# Shaping a minibinder for hydroxyacylglutathione hydrolase

The target was hydroxyacylglutathione hydrolase from Pseudomonadota, possibly a single domain of it.

Target sequence: MLDSLDKFAALPGNTRVCCTHEYTLSNLKFARAVEPGNADLVHYTQRCEQLRAQGTPTLPSSIAQEKRINPFLRTRLQPVAQAAHDFNGAAVEDEIAVFAAIRQWKNEFK

Starting binder: SHVLFLFPTEEDKRTAQRFFDRARHMSEAGARRLLDYFVSLESDPDIQEMLRLIFEAIVAGDRVTIALNPN

Modelled complex:
Amino acid sequence: MLDSLDKFAALPGNTRVCCTHEYTLSNLKFARAVEPGNADLVHYTQRCEQLRAQGTPTLPSSIAQEKRINPFLRTRLQPVAQAAHDFNGAAVEDEIAVFAAIRQWKNEFK
Amino acid sequence: SHVLFLFPTEEDKRTAQRFFDRARHMSEAGARRLLDYFVSLESDPDIQEMLRLIFEAIVAGDRVTIALNPN
């Protein structure tokens, strides 16, 4: 899983990323739980919720945007690493342990 | 340019891949008829829209990657 995400992250930042509204909103709810203070994430979540309320089709993202909001691409950053540590004690400097904690948290998340 | 399409299930990913693999070798009119057929079989409006976006990417000449959403 981490290897697949690293391959996507290596794509040019302007690569557009499209996924379904339901999957997008579910992932954003989880991301907000991991990083509640991420302003980029708050703004993007509000936009996606607004579009869904209007029945408007999927809002494209980009690799650059995903790097700003997706916790699975942010495991090296202090806010996500700290949240992982708070969840199950993952060492903040151990990116593999941080990623595993975030994945376990997602698996348990409703 | 490049567009990455991420699908929530392997079944949806395979459906989109089958559409893309066939449609990319057709005329625009042929690809549109194929799109209409795939959309007619699909009940999920989110997947229907993803197929339409893939069609638009084909017409635009964009590089397309279809994958399972790793999240």

All structures and binding outcomes here were predicted by computer, not measured.

## 1. L to Y at position 6

Binder L6, in the first strand, lay against target F8 and V17 and formed a backbone hydrogen bond with target C18. With tyrosine there, the design scored below the reference, the best design so far and at this stage the starting binder.

Y6 kept those contacts and also reached target C19, so lost contacts do not explain the result. A larger ring with a polar hydroxyl may suit this nonpolar spot less well than leucine.

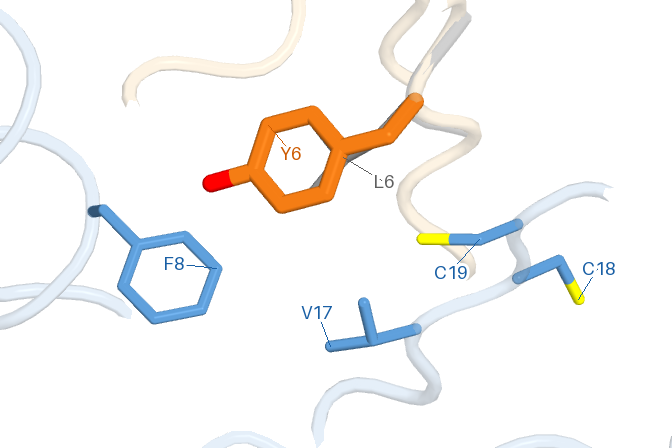
L to Y at position 6 beside target F8, V17, C18 and C19, with the old side chain gray, the new one orange and target residues blue. In every panel, a dashed line is a polar contact in that particular model; the text counts only contacts that most of the models share.

## 2. F to M at position 5

Next door in the strand, binder F5 rested on target C18. Methionine left the modelled interaction about as strong as before, and the reference stayed.

M5 still met C18, while binder P8 gained contact with target T20 and binder L53 with C18. A flexible hydrophobic chain could apparently stand in for the ring.

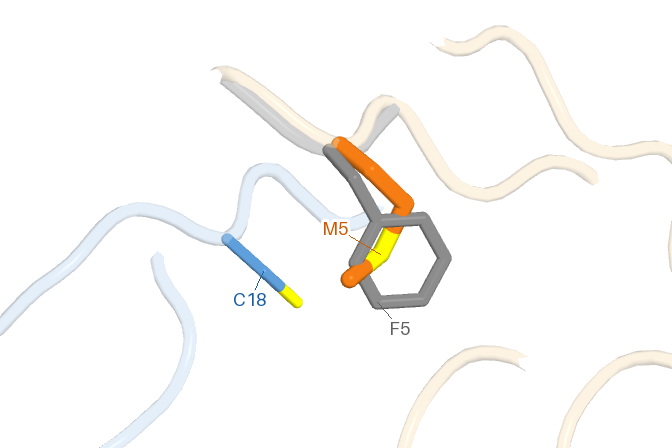
F to M at position 5, with target C18.

## 3. N to Q at position 71

The binder's last residue, N71, touched target F72 and hydrogen-bonded to target N70 and, through its backbone, to target Y23. Glutamine scored level with the reference and was not kept.

Q71 retained these contacts, met target N27 and added backbone hydrogen bonds to target R103 and K106. Such bonds may be worth little at a chain end, where water can compete for them.

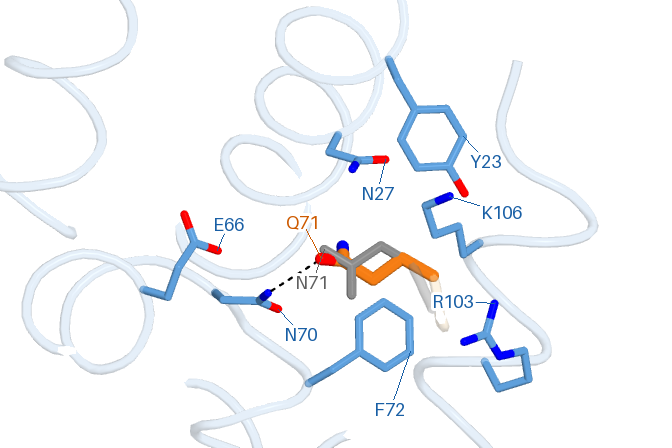
N to Q at position 71, among target Y23, N27, E66, N70, F72, R103 and K106.

## 4. L to R at position 41

Binder L41, in the second helix, had no lasting contact with the target. By the model, the arginine variant was about as likely to bind, so leucine remained.

R41 found no steady partner on the target either, which probably explains why the new charge mattered so little.

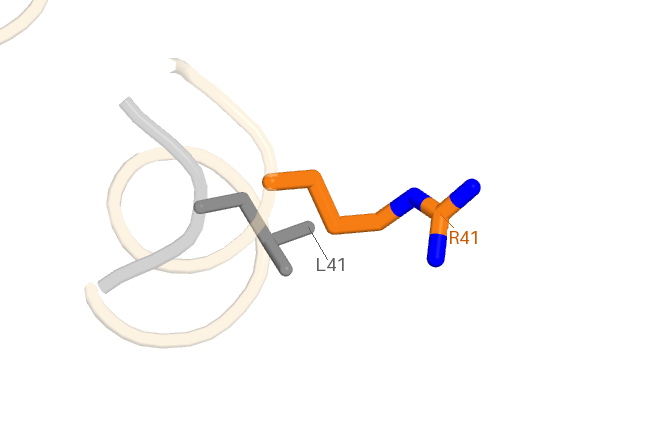
L to R at position 41, with no target residue near enough to draw.

## 5. P to L at position 70

In the binder's closing loop, P70 sat against target L5 and F8, its backbone hydrogen-bonded to target R103. Leucine made no real difference to the score and was set aside.

L70 held the R103 bond but traded L5 and F8 for target M1, and binder N71 lost its bond to target Y23. One hydrophobic contact may have compensated for the others.

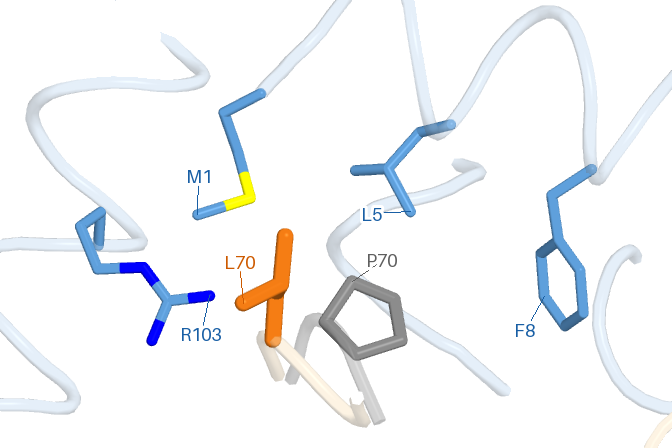
P to L at position 70, with target M1, L5, F8 and R103.

## 6. M to K at position 50

From the third helix, binder M50 leaned on target C18 and C19. The modelled interface deteriorated with lysine, and the mutation was dropped.

The model could not place this variant on the target with confidence, so its contacts are unknown. Plausibly, burying a charge against the cysteines was too costly.

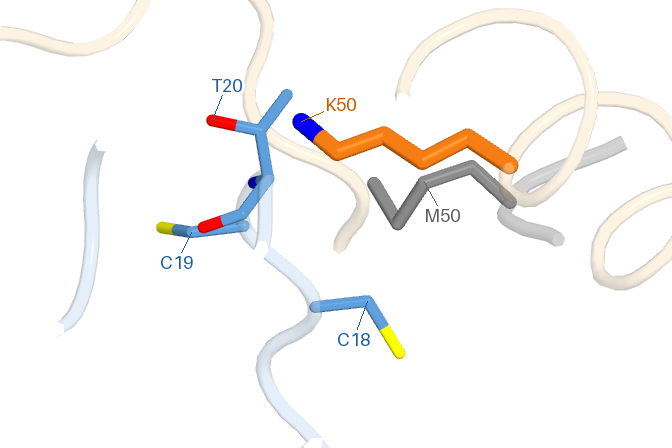
M to K at position 50, with target C18, C19 and T20.

## 7. E to K at position 49

Binder E49, in the same helix, touched target P57. Reversing its charge left the predicted binding essentially unchanged, and the reference stood.

K49 touched P57 too. Both side chains have a nonpolar stem that can lie against proline, so the charge at the tip seemed unimportant.

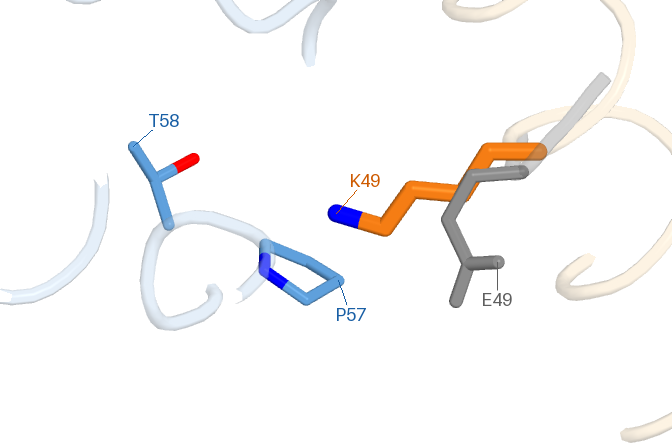
E to K at position 49, with target P57 and T58.

## 8. N to H at position 69

Binder N69, in the closing loop, contacted target Y23. With histidine the modelled interaction got stronger, and this design became the reference.

H69 touched both Y23 and target C19. Binder N71 also gained contact with target N27 and a backbone hydrogen bond to target R103. A ring may offer Y23 a better surface than a small amide does, and may help settle the loop.

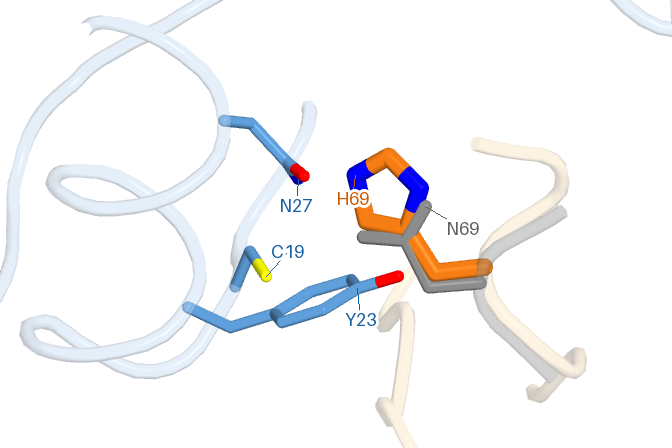
N to H at position 69, with target C19, Y23 and N27.

## 9. F to W at position 5

This trial put tryptophan in place of binder F5, the neighbor of target C18. The variant was less likely to bind, by the model, and was discarded.

W5 still touched C18, as binder V3 now did. However, binder M50 lost C18, binder H2 lost target T15, and binder D46 lost its hydrogen bond to target H21. Since methionine had been tolerated, the likely problem was bulk displacing neighboring contacts.

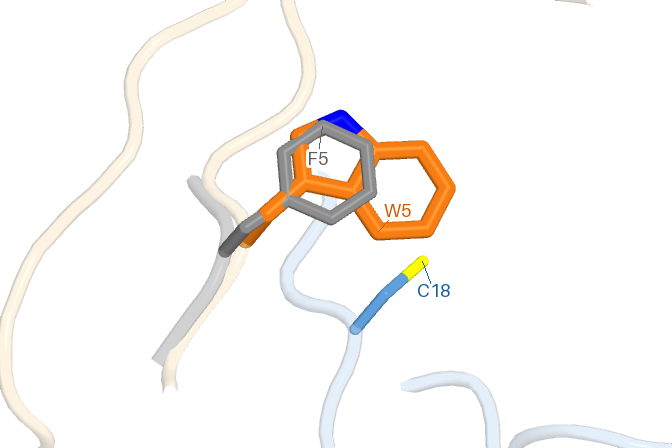
F to W at position 5, with target C18.

## 10. D to H at position 46

Binder D46, in the third helix, lay against target T20 and H21 and hydrogen-bonded to the backbone of target H21 and E22. Histidine weakened the modelled interaction, so aspartate stayed.

H46 touched T20 and E22 but made neither hydrogen bond. A compact carboxylate is well suited to accepting bonds from consecutive backbone NH groups, and the ring probably could not copy that arrangement.

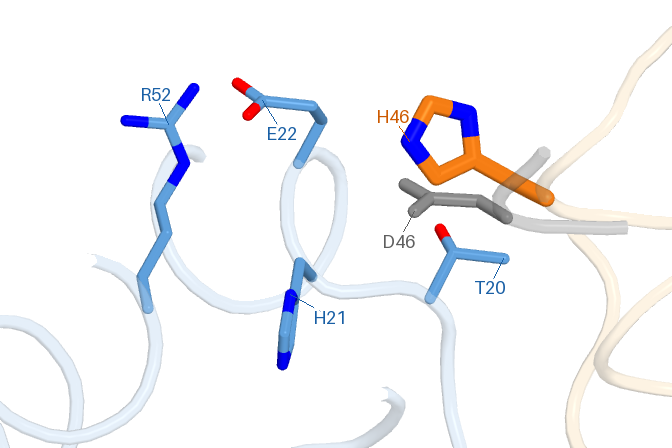
D to H at position 46, with target T20, H21, E22 and R52.

## 11. H to P at position 69

In the reference, binder H69 touched target C19 and Y23. Proline scored about the same, and histidine was retained.

P69 kept only Y23. Binder L6 lost target F8 but gained C19, binder P70 gained target S4 but lost its bond to target R103, and binder N71 lost its bond to Y23. Histidine's own contact with C19 thus seemed dispensable, perhaps because either ring could serve against Y23.

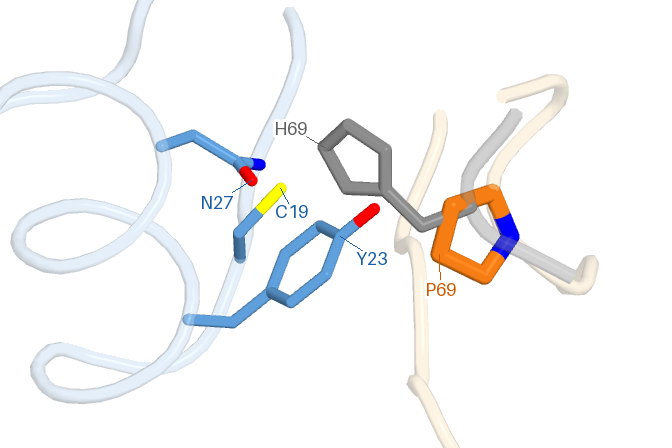
H to P at position 69, with target C19, Y23 and N27.

## 12. L to V at position 4

Binder L4, in the first strand, touched target F8 and made backbone hydrogen bonds with target R16 and C18. The modelled interface improved with valine, which joined H69 in the new reference.

V4 kept the backbone bonds but no longer reached F8. Binder M50 gained target T20, while binder N71 lost its links to target Y23 and N27. These shifts do not clearly explain the gain. Valine's branched shape favors strands, so it may have steadied the pairing with the target's strand.

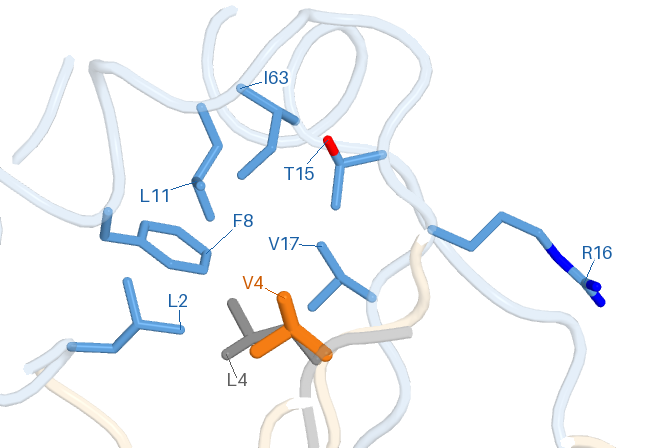
L to V at position 4, among target L2, F8, L11, T15, R16, V17 and I63.

## 13. G to E at position 30

Binder G30 sat in the second helix without regularly touching the target. With glutamate, the design scored on a par with the reference and was not adopted.

E30 also stayed clear of the target. Glutamate generally suits helices better than glycine, but no benefit showed at the modelled interface.

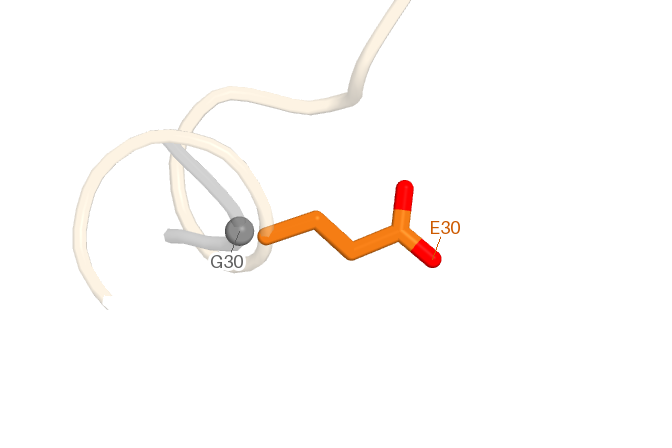
G to E at position 30, with no target residue within drawing range.

## 14. P to A at position 70

Alanine replaced binder P70, which contacted target L5 and F8 and bonded through its backbone to target R103. This variant scored below the reference and was rejected.

A70 kept only the R103 bond. Binder H69 lost target C19, binder D46 lost its bond to target H21, and binder N71 exchanged its R103 bond for bonds to target Y23 and K106. Binder L6 picked up C19. Leucine had also given up L5 and F8, in an earlier reference, but reached target M1; alanine was probably too small to find a substitute.

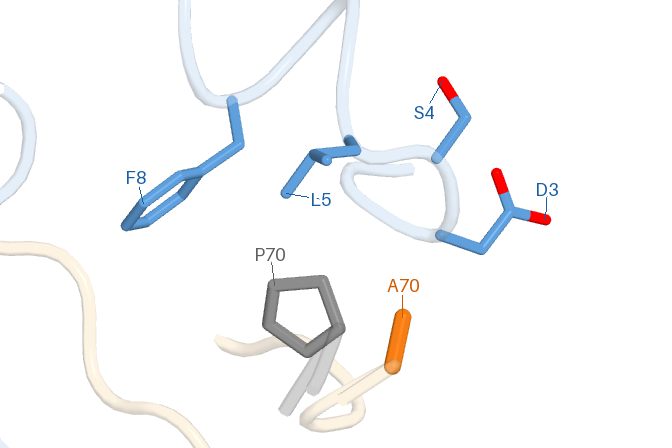
P to A at position 70, with target D3, S4, L5 and F8.

## 15. Q to R at position 48

Although part of the third helix, binder Q48 had no steady target partner. Arginine left the modelled interaction much as it was, and glutamine stayed.

R48 did not engage the target either, presumably because this position faced away from it.

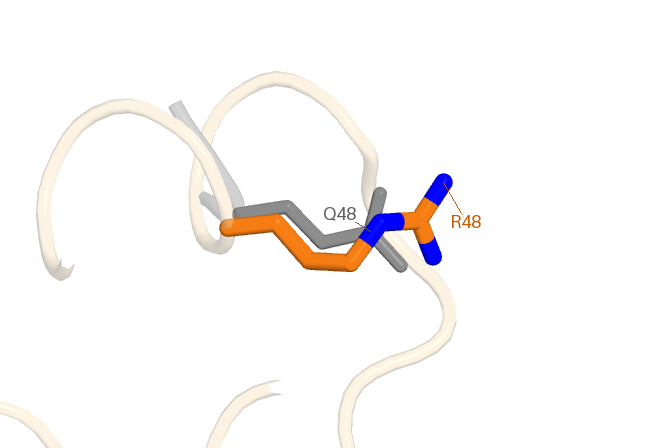
Q to R at position 48, with no target residue close enough to show.

## 16. E to K at position 11

Binder E11, in the first helix, made no persistent contact with the target. The lysine variant was neither more nor less likely to bind, by the model, so the reference held.

K11 was equally out of contact, and its charge probably had nothing on the target to act on.

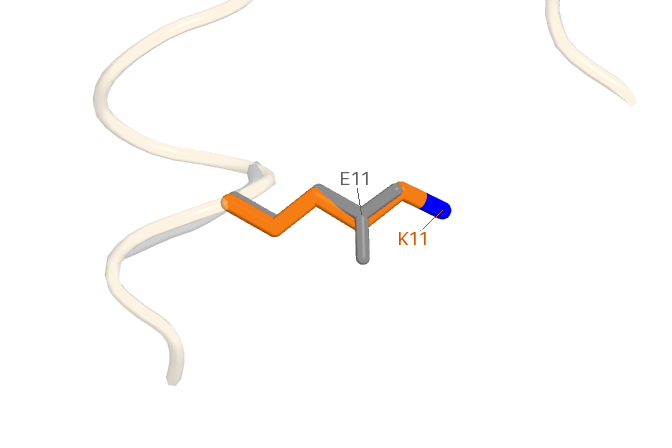
E to K at position 11, with no target residue nearby to draw.

## The resulting design

The best design carried two mutations, N to H at position 69 and L to V at position 4. It scored far above the starting binder, and its interface was predicted with confidence.

Final binder: SHVVFLFPTEEDKRTAQRFFDRARHMSEAGARRLLDYFVSLESDPDIQEMLRLIFEAIVAGDRVTIALHPN

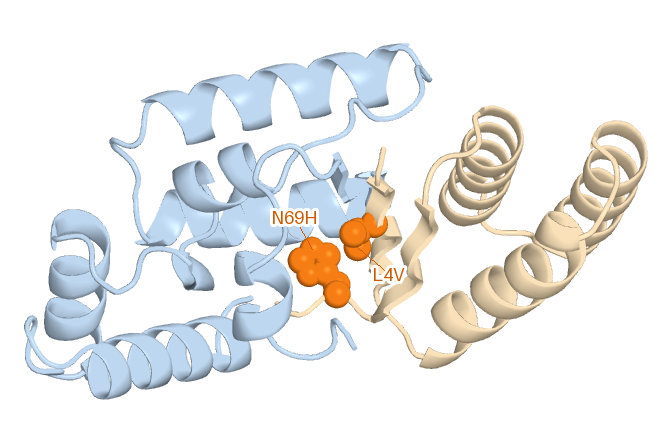
The whole final complex, with the target pale blue, the binder pale orange and the side chains that differ from the start as orange spheres.

## What the predictions favor

The predictions favor a binder strand whose positions 2, 4 and 6 pair through the backbone with target R16 and C18. Valine was preferred to leucine at position 4, and leucine to tyrosine at 6. Position 5 took phenylalanine or methionine, but not the bulkier tryptophan.

On the binder's third helix, the model favors aspartate at 46, bonding to the backbone of target H21 and E22 despite E22's nearby negative charge. It also favors hydrophobic methionine at 50, over target C18, C19 and T20. Histidine at 46 and lysine at 50 are best avoided.

In the closing loop, the predictions favor histidine or proline at binder position 69, against target Y23; in the final model, histidine also hydrogen-bonded to target N27. Position 70 appears to need more hydrophobic surface than alanine offers, such as proline against target L5 and F8. Extra hydrogen bonds at binder position 71 and charge changes at 11, 30, 41, 48 and 49 brought no predicted gain.